Scientist: What is the target?

Colleague: Bacteriohemerythrin, a bacterial oxygen-binding protein. The site is a mostly helical surface with acidic and basic patches, plus the chain's C-terminal tail.

Scientist: The target's sequence is MALIAWRKAFEIGIEAVDHEHRELIELINQLHERLGEGATRETVAEFLGEIHAGISAHFALEERVMRELEYDEYADHKEDHETLLDDIRDIMDAFEEGSYADFEADLGAQLETWFSGHFRTKDARLHTFLHDRGM

The starting minibinder is QESFRERFGSEASIERLAAELRRVRPLFREVLRGGPGSEEAREALAAFAENNDDEDVRDLARFVLRFLERRR

Folding the sequences together gives this model.
Amino acid sequence: MALIAWRKAFEIGIEAVDHEHRELIELINQLHERLGEGATRETVAEFLGEIHAGISAHFALEERVMRELEYDEYADHKEDHETLLDDIRDIMDAFEEGSYADFEADLGAQLETWFSGHFRTKDARLHTFLHDRGM
Amino acid sequence: QESFRERFGSEASIERLAAELRRVRPLFREVLRGGPGSEEAREALAAFAENNDDEDVRDLARFVLRFLERRR
Repeated sequence: MALIAWRKAFEIGIEAVDHEHRELIELINQLHERLGEGATRETVAEFLGEIHAGISAHFALEERVMRELEYDEYADHKEDHETLLDDIRDIMDAFEEGSYADFEADLGAQLETWFSGHFRTKDARLHTFLHDRGM
Repeated sequence: QESFRERFGSEASIERLAAELRRVRPLFREVLRGGPGSEEAREALAAFAENNDDEDVRDLARFVLRFLERRR
């Protein structure tokens, strides 16, 4: 069972953005499965690196859309993006130093909590903004 | 009345950005893995950061390079 199931509410309505969004969710679900299977520290670090890069790319696309549409909550949304990227970096640093090994079972849950919160609040607001303007 | 597509401009612009951003990710992965190709991948990331025509692509490449620097 996937840690994060794709939902229609996650769609922004722009194919390139939604594609990156789906890819990101798949990476998170794959990491969750590998943690349940006892993945090595190196494997987890590689997945986190890919997740970090995928998140960065997805956020760049969303931010381009928000800037082009003059989205009224752009600054707040971007700040949430920057916070997640910083949090992911901190997790990756902890894994490299060996500090996070005690919380491997919780890593997937932490990622799910952040992404579900972001999707349900910030991205849902953006989706509504686009819908109200004919998307 | 204008549609979103008319106001937003061309979706081709977003698609081009997405395609370029997807080129950064394999390079980042190569640097993280280390090994024979990692030096070339880091040089390619630096070229994206310095020379890519799209500011958002340059910003992503700079961001991932900053990330790689902080992993020391």

Colleague: Every structure and binding effect we discuss is a computational prediction, with no measurement behind it.

Scientist: Would p.Ser10Val, in the binder's first helix, disrupt binding?

Colleague: No, it plainly enhances predicted binding. Serine has no steady partner, whereas valine packs against target Leu69 and Met135, which binder Phe4 gives up. A nonpolar side chain probably suits this greasy patch. This becomes the working design.

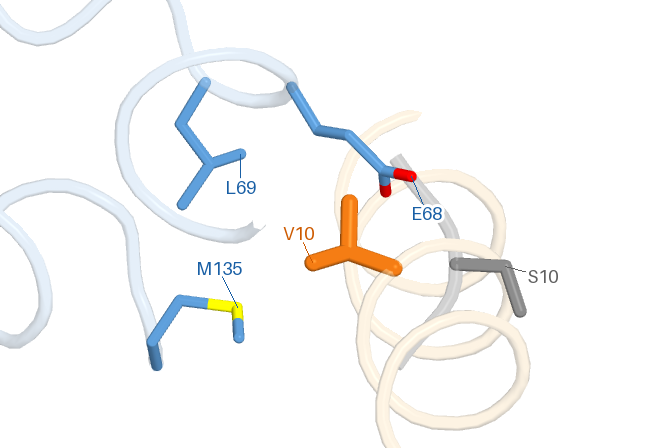
Binder p.Ser10Val near target Glu68, Leu69 and Met135, with the old binder overlaid on the new pose, the old side chain gray, the new orange and target residues blue. In every panel, a dashed line is a polar contact in that particular model; some don't hold up in repeat predictions, and the text doesn't count them.

Scientist: Up, down or flat for p.Glu11Leu, p.Leu17Trp and p.Ala18Phe together?

Colleague: Far down, in the prediction. Leu11 only grazes the target. Trp17 adds target Ala60 to leucine's partners, Leu61 and Arg64, while Phe18 leaves target Leu61 for Ala16 and Glu20. Binder Arg22 loses its salt bridge to target Glu20. The rings may crowd the first helix, though neither is isolated.

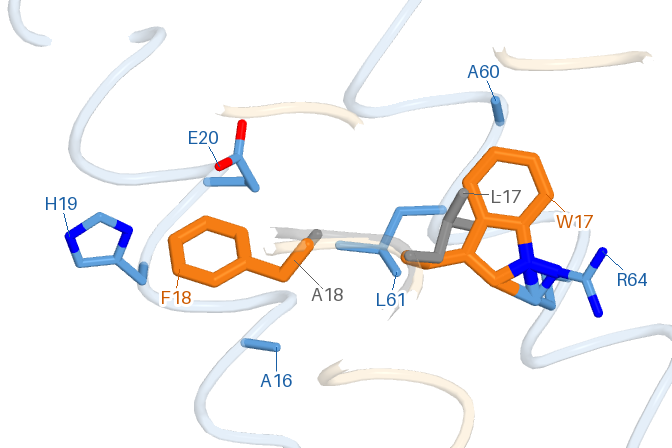
Binder p.Leu17Trp and p.Ala18Phe with target Ala16, Glu20, Ala60, Leu61 and Arg64.

Scientist: Does p.Leu32Phe, late in that helix, improve recognition?

Colleague: No, predicted recognition is about the same. Leucine brushes target Glu46 and Glu50; phenylalanine rests on Gly49 and Glu50. But binder Phe28 leaves target Gly49, and binder Arg22 and Arg33 lose salt bridges, so the changes may cancel. Leucine stays.

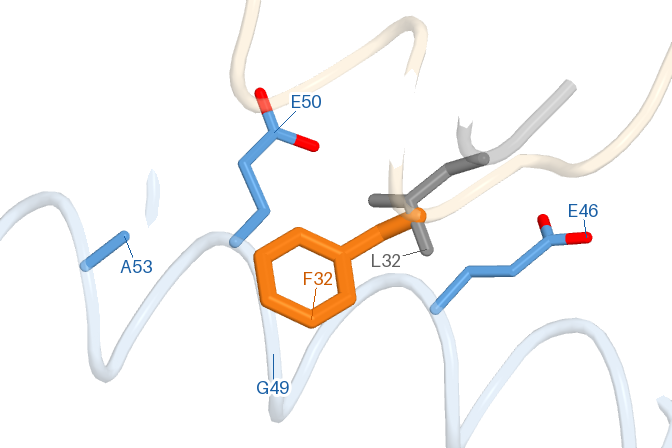
Binder p.Leu32Phe with target Glu46, Gly49 and Glu50.

Scientist: Do p.Ile14Leu, p.Phe63Ile and p.Phe67Arg make a better or a worse binder?

Colleague: A worse one, as modelled. Leu14 keeps isoleucine's contacts and adds target Leu61. In the third helix, however, Ile63 loses target His52, and Arg67 trades target Gly49 and Met92 for Arg89. Removing the aromatic rings plausibly costs packing, but these substitutions come bundled.

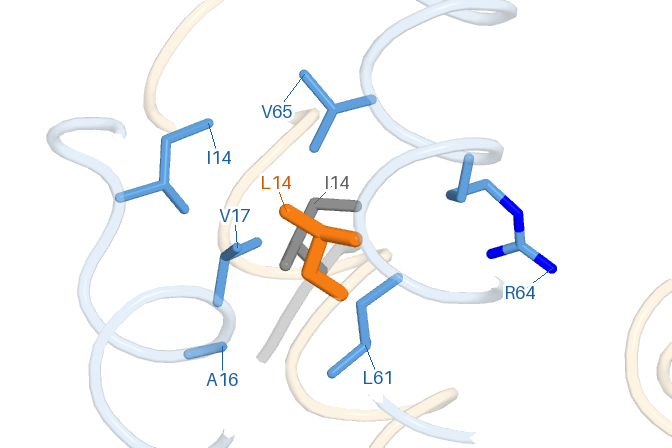
Binder p.Ile14Leu with target Ile14, Leu61, Arg64 and Val65.

Scientist: How's binding affected by p.Phe8Glu with p.Phe63Trp?

Colleague: Positively, with a clear predicted gain. Binder position 8 has no steady contact either way. Phe63 rests only on target His52, while tryptophan also spans Gly49 and Met92. Glycine leaves room for a broad ring, making Trp63 the likelier contributor, though that is inference. Both enter the working design.

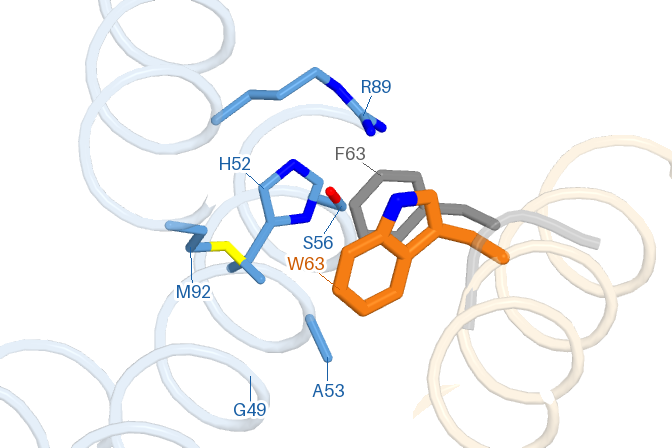
Binder p.Phe63Trp with target Gly49, His52 and Met92.

Scientist: Would p.Arg7Lys, p.Leu32Met and p.Phe67Asn disrupt binding?

Colleague: Yes, predicted binding suffers badly. Lys7 keeps target Met135 but lacks arginine's hydrogen bond to the Gly134 backbone. Met32 lets go of target Glu46 and Glu50, and Asn67 of Gly49 and Met92. Any of these losses could matter.

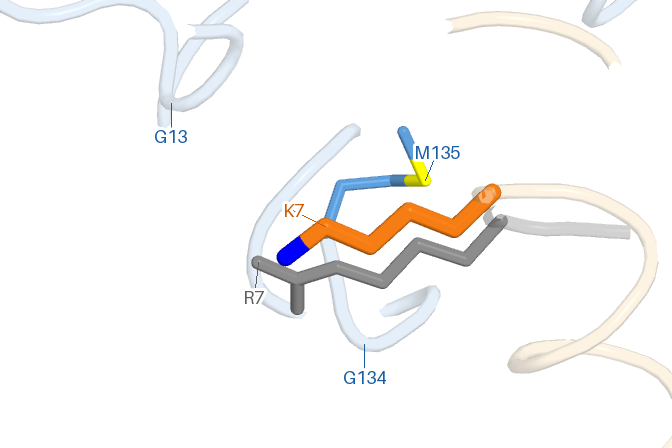
Binder p.Arg7Lys with target Gly134 and Met135.

Scientist: Up, down or flat for p.Glu11Leu alone?

Colleague: Flat, by prediction. Glutamate skims target Ile14, and leucine packs against both Ile14 and Met135. That nonpolar match brings no evident benefit, for reasons the contacts don't reveal. The working design is unchanged.

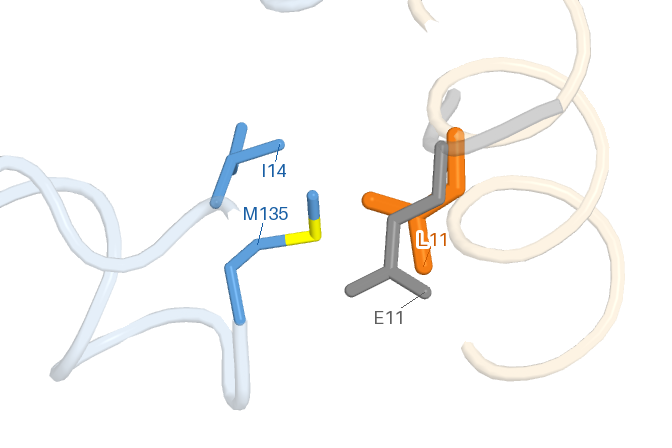
Binder p.Glu11Leu with target Ile14 and Met135.

Scientist: Does p.Ile14Val improve recognition?

Colleague: No, computed recognition holds about level. The shorter side chain keeps target Arg64 but loses target Ile14 and Val65, suggesting those contacts are dispensable here. Isoleucine stays.

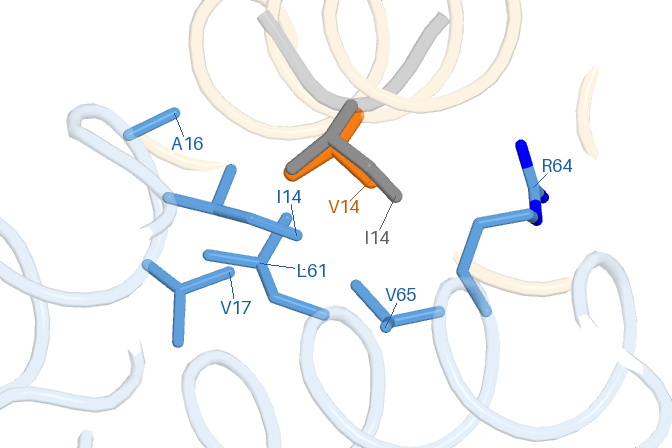
Binder p.Ile14Val with target Ile14, Arg64 and Val65.

Scientist: Better or worse with p.Glu6Ser, p.Ile14Val and p.Trp63Phe combined?

Colleague: Worse, the prediction says. Ser6 loses glutamate's salt bridge to target Arg133, and Phe63 keeps target His52 but gives up Gly49 and Met92. Val14 now touches target Ile14 and Leu61. Since valine alone is tolerated, suspicion falls on the other substitutions.

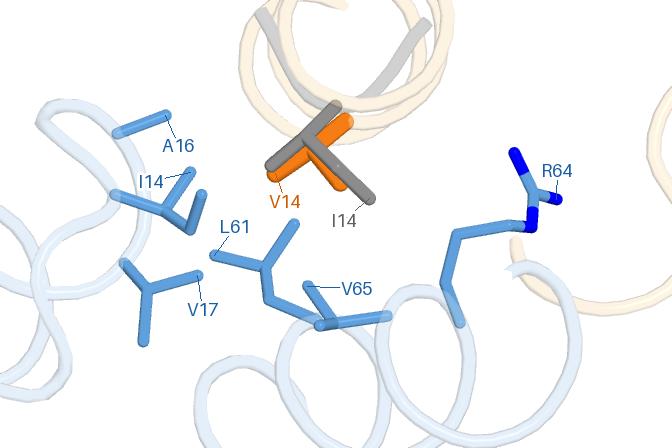
Binder p.Ile14Val with target Ile14, Leu61, Arg64 and Val65.

Scientist: How's binding affected by p.Leu32Asn?

Colleague: Negatively, with a plain predicted drop. Leucine lies against target Glu46 and Glu50, but asparagine holds only Glu46. Glutamates have nonpolar stems, which leucine or phenylalanine probably covers better than a small polar amide does.

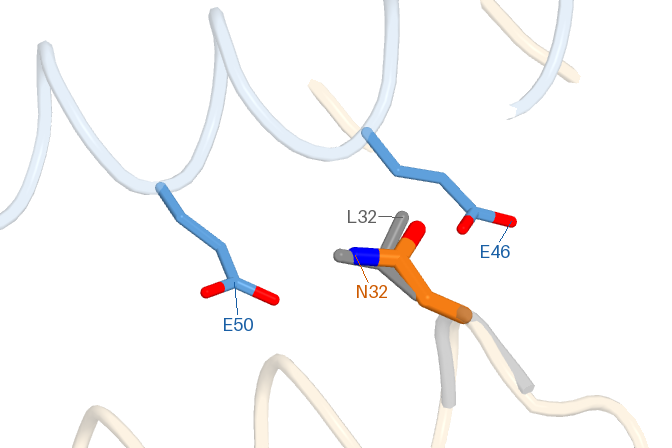
Binder p.Leu32Asn with target Glu46 and Glu50.

Scientist: Would p.Leu17Met, p.Arg25Tyr and p.Asp56Lys disrupt binding?

Colleague: Yes, severely, as modelled. Met17 adds target Ala60. Tyr25 swaps the salt bridge to target Glu20 for contacts with Ala53 and Gly54. Asp56 pairs with target Arg64 and Arg67, whereas lysine turns to Glu63 and Glu82 and lands near the like-charged Lys78. The new pairings may not repay the old, but the blame can't be apportioned.

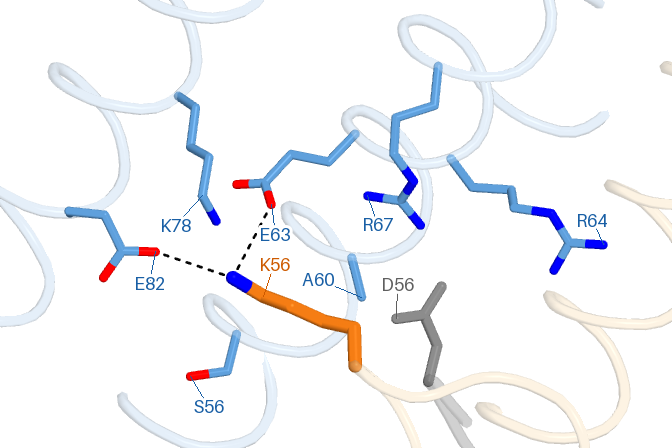
Binder p.Asp56Lys with target Glu63, Arg64, Arg67, Lys78 and Glu82.

Scientist: Up, down or flat for p.Arg7Leu, p.Leu32Lys and p.Arg71Lys?

Colleague: Predicted binding goes sharply down. Leu7 packs on target Leu69, Gly134 and Met135 but cannot make arginine's hydrogen bond. Lys32 loses target Glu50 and forms no salt bridge despite its acidic neighbours. Lys71 loses arginine's faint contacts around target Glu42. Both designs replacing binder Arg7 fare badly, but both also replace Leu32.

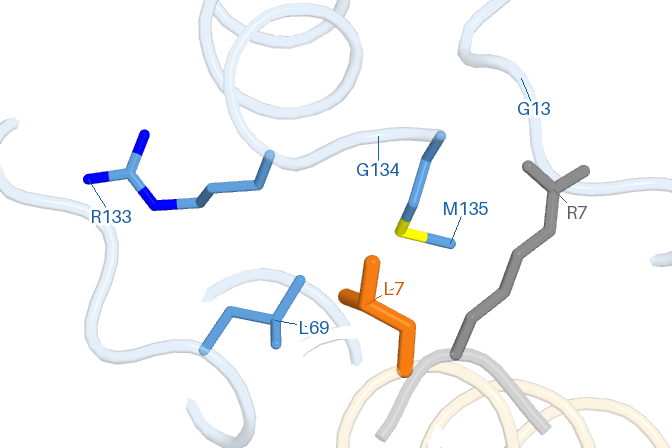
Binder p.Arg7Leu with target Leu69, Gly134 and Met135.

Scientist: Do p.Glu6Trp and p.Phe28Leu improve recognition?

Colleague: No, modelled recognition worsens. Trp6 abandons the salt bridge to target Arg133 for Ile14, Leu69 and Met135, while binder Val10 loses target Leu69 and binder Arg7 its hydrogen bond. Leu28 keeps target Glu50 but not Gly49 or Ala53. Crowding near the tail or poorer coverage of those small residues could explain it.

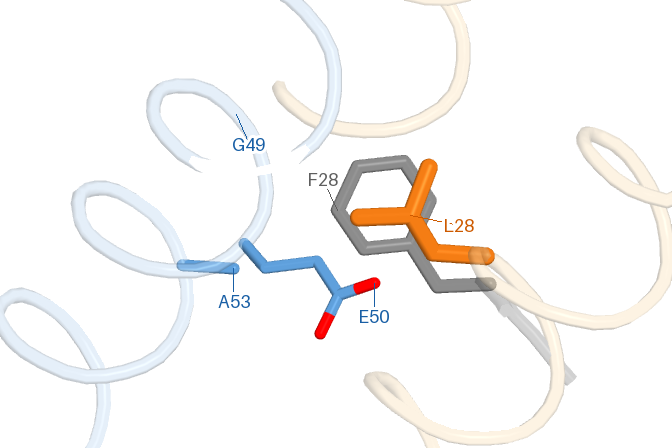
Binder p.Phe28Leu with target Gly49, Glu50 and Ala53.

Scientist: Does p.Leu17Phe make a better or a worse binder?

Colleague: A far worse one, in the prediction. Phenylalanine keeps target Leu61 and Arg64 and adds Ala60, as tryptophan and methionine do. Farther along, binder Arg22 loses its salt bridge and Phe28 loses target Gly49 and Glu50. I infer that leucine's compact, branched shape seats the helix better than a longer side chain.

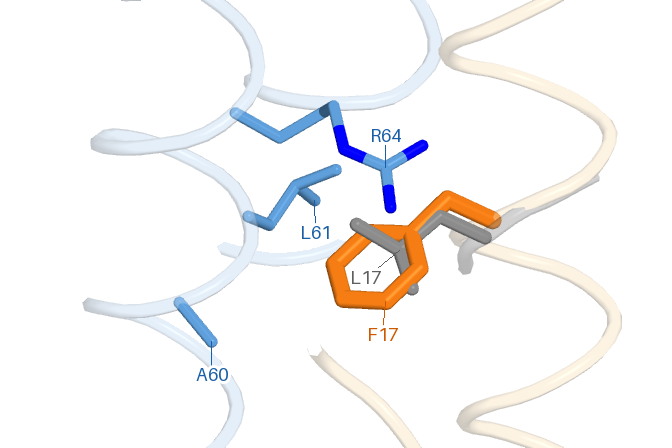
Binder p.Leu17Phe with target Ala60, Leu61 and Arg64.

Scientist: How's binding affected by p.Ser3Asp with p.Leu21Ile?

Colleague: Negatively, as computed. Asp3, in the N-terminal loop, loses serine's glancing contact with target Arg133. Ile21 keeps leucine's partners, target Ala57 and Leu61, yet binder Ala18 slips off Leu61 and binder Arg22 loses its salt bridge. Branching nearer the backbone may shift the helix, though the cause is uncertain.

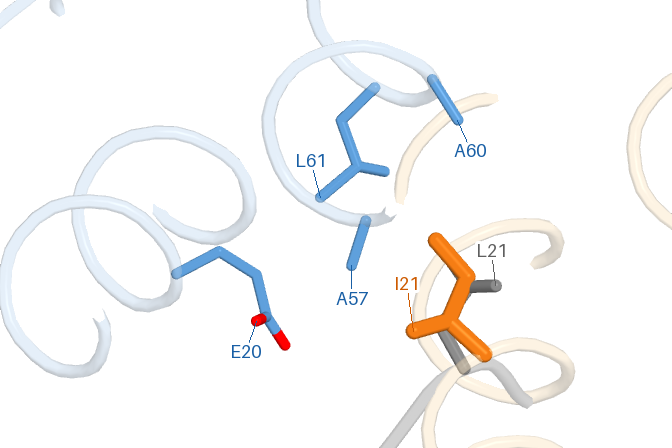
Binder p.Leu21Ile with target Glu20, Ala57 and Leu61.

Scientist: Would p.Glu2Leu, p.Glu11Leu and p.Glu69Asp disrupt binding?

Colleague: No, predicted binding plainly improves. Glu2 has no steady partner, but Leu2 packs on target Leu69 and Met135, and its backbone hydrogen-bonds to that of target Arg133. Leu11 again covers target Ile14 and Met135, while binder position 69 stays unengaged. With Leu11 neutral alone, Leu2 is the likeliest contributor, though it isn't isolated. All are carried forward.

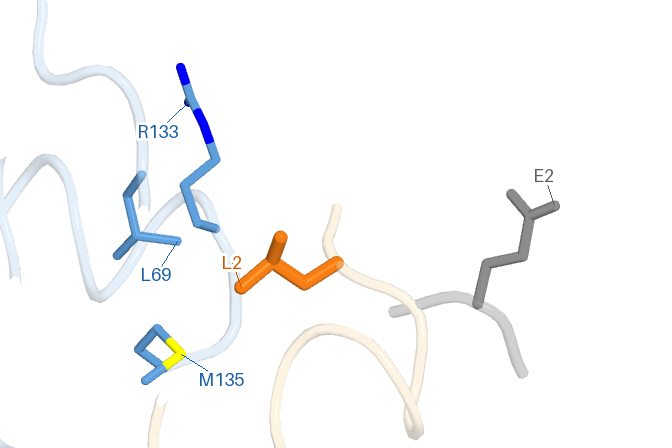
Binder p.Glu2Leu with target Leu69, Arg133 and Met135, the old binder overlaid on the new pose.

Scientist: Which design is best overall?

Colleague: That one, carrying p.Glu2Leu, p.Phe8Glu, p.Ser10Val, p.Glu11Leu, p.Phe63Trp and p.Glu69Asp. It is predicted to bind far better than the start, with a confidently modelled interface.

Its sequence is QLSFREREGVLASIERLAAELRRVRPLFREVLRGGPGSEEAREALAAFAENNDDEDVRDLARWVLRFLDRRR

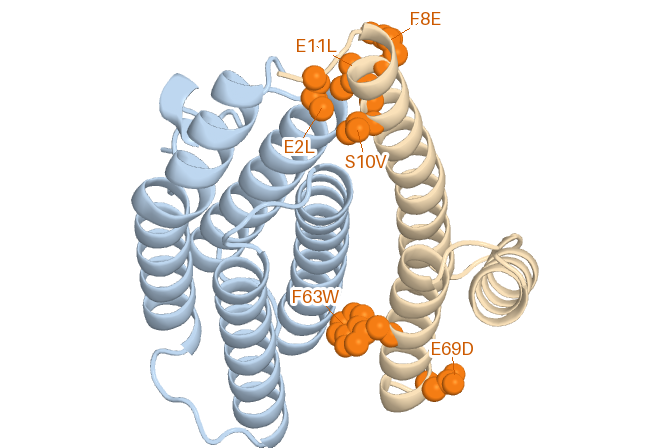
The final complex, with the target pale blue, the binder pale orange and side chains that differ from the start as orange spheres.

Scientist: So what does this target want from a binder?

Colleague: The predictions favor aliphatic side chains at binder positions 2 and 10 against target Leu69 and Met135, with binder Arg7 hydrogen-bonding to the tail. Centrally, they favor leucines at 17 and 21 and a small residue at 18, against target Leu61. Binder Phe28, Trp63 and Phe67 supply broad rings around target Gly49, with a sizeable nonpolar residue at 32. Matching charges complete the interface: binder Asp54 and Asp56 face target Arg64, and binder arginines 25, 29, 70 and 71 meet target carboxylates. Positions 11 and 14 allow some latitude.

The clearest things to avoid are a bulky ring at binder position 17 and a small polar residue at 32. Shrinking the interface aromatics, replacing Arg7 or reversing the charge at 56 also looks unfavorable, though that evidence comes only from combined substitutions.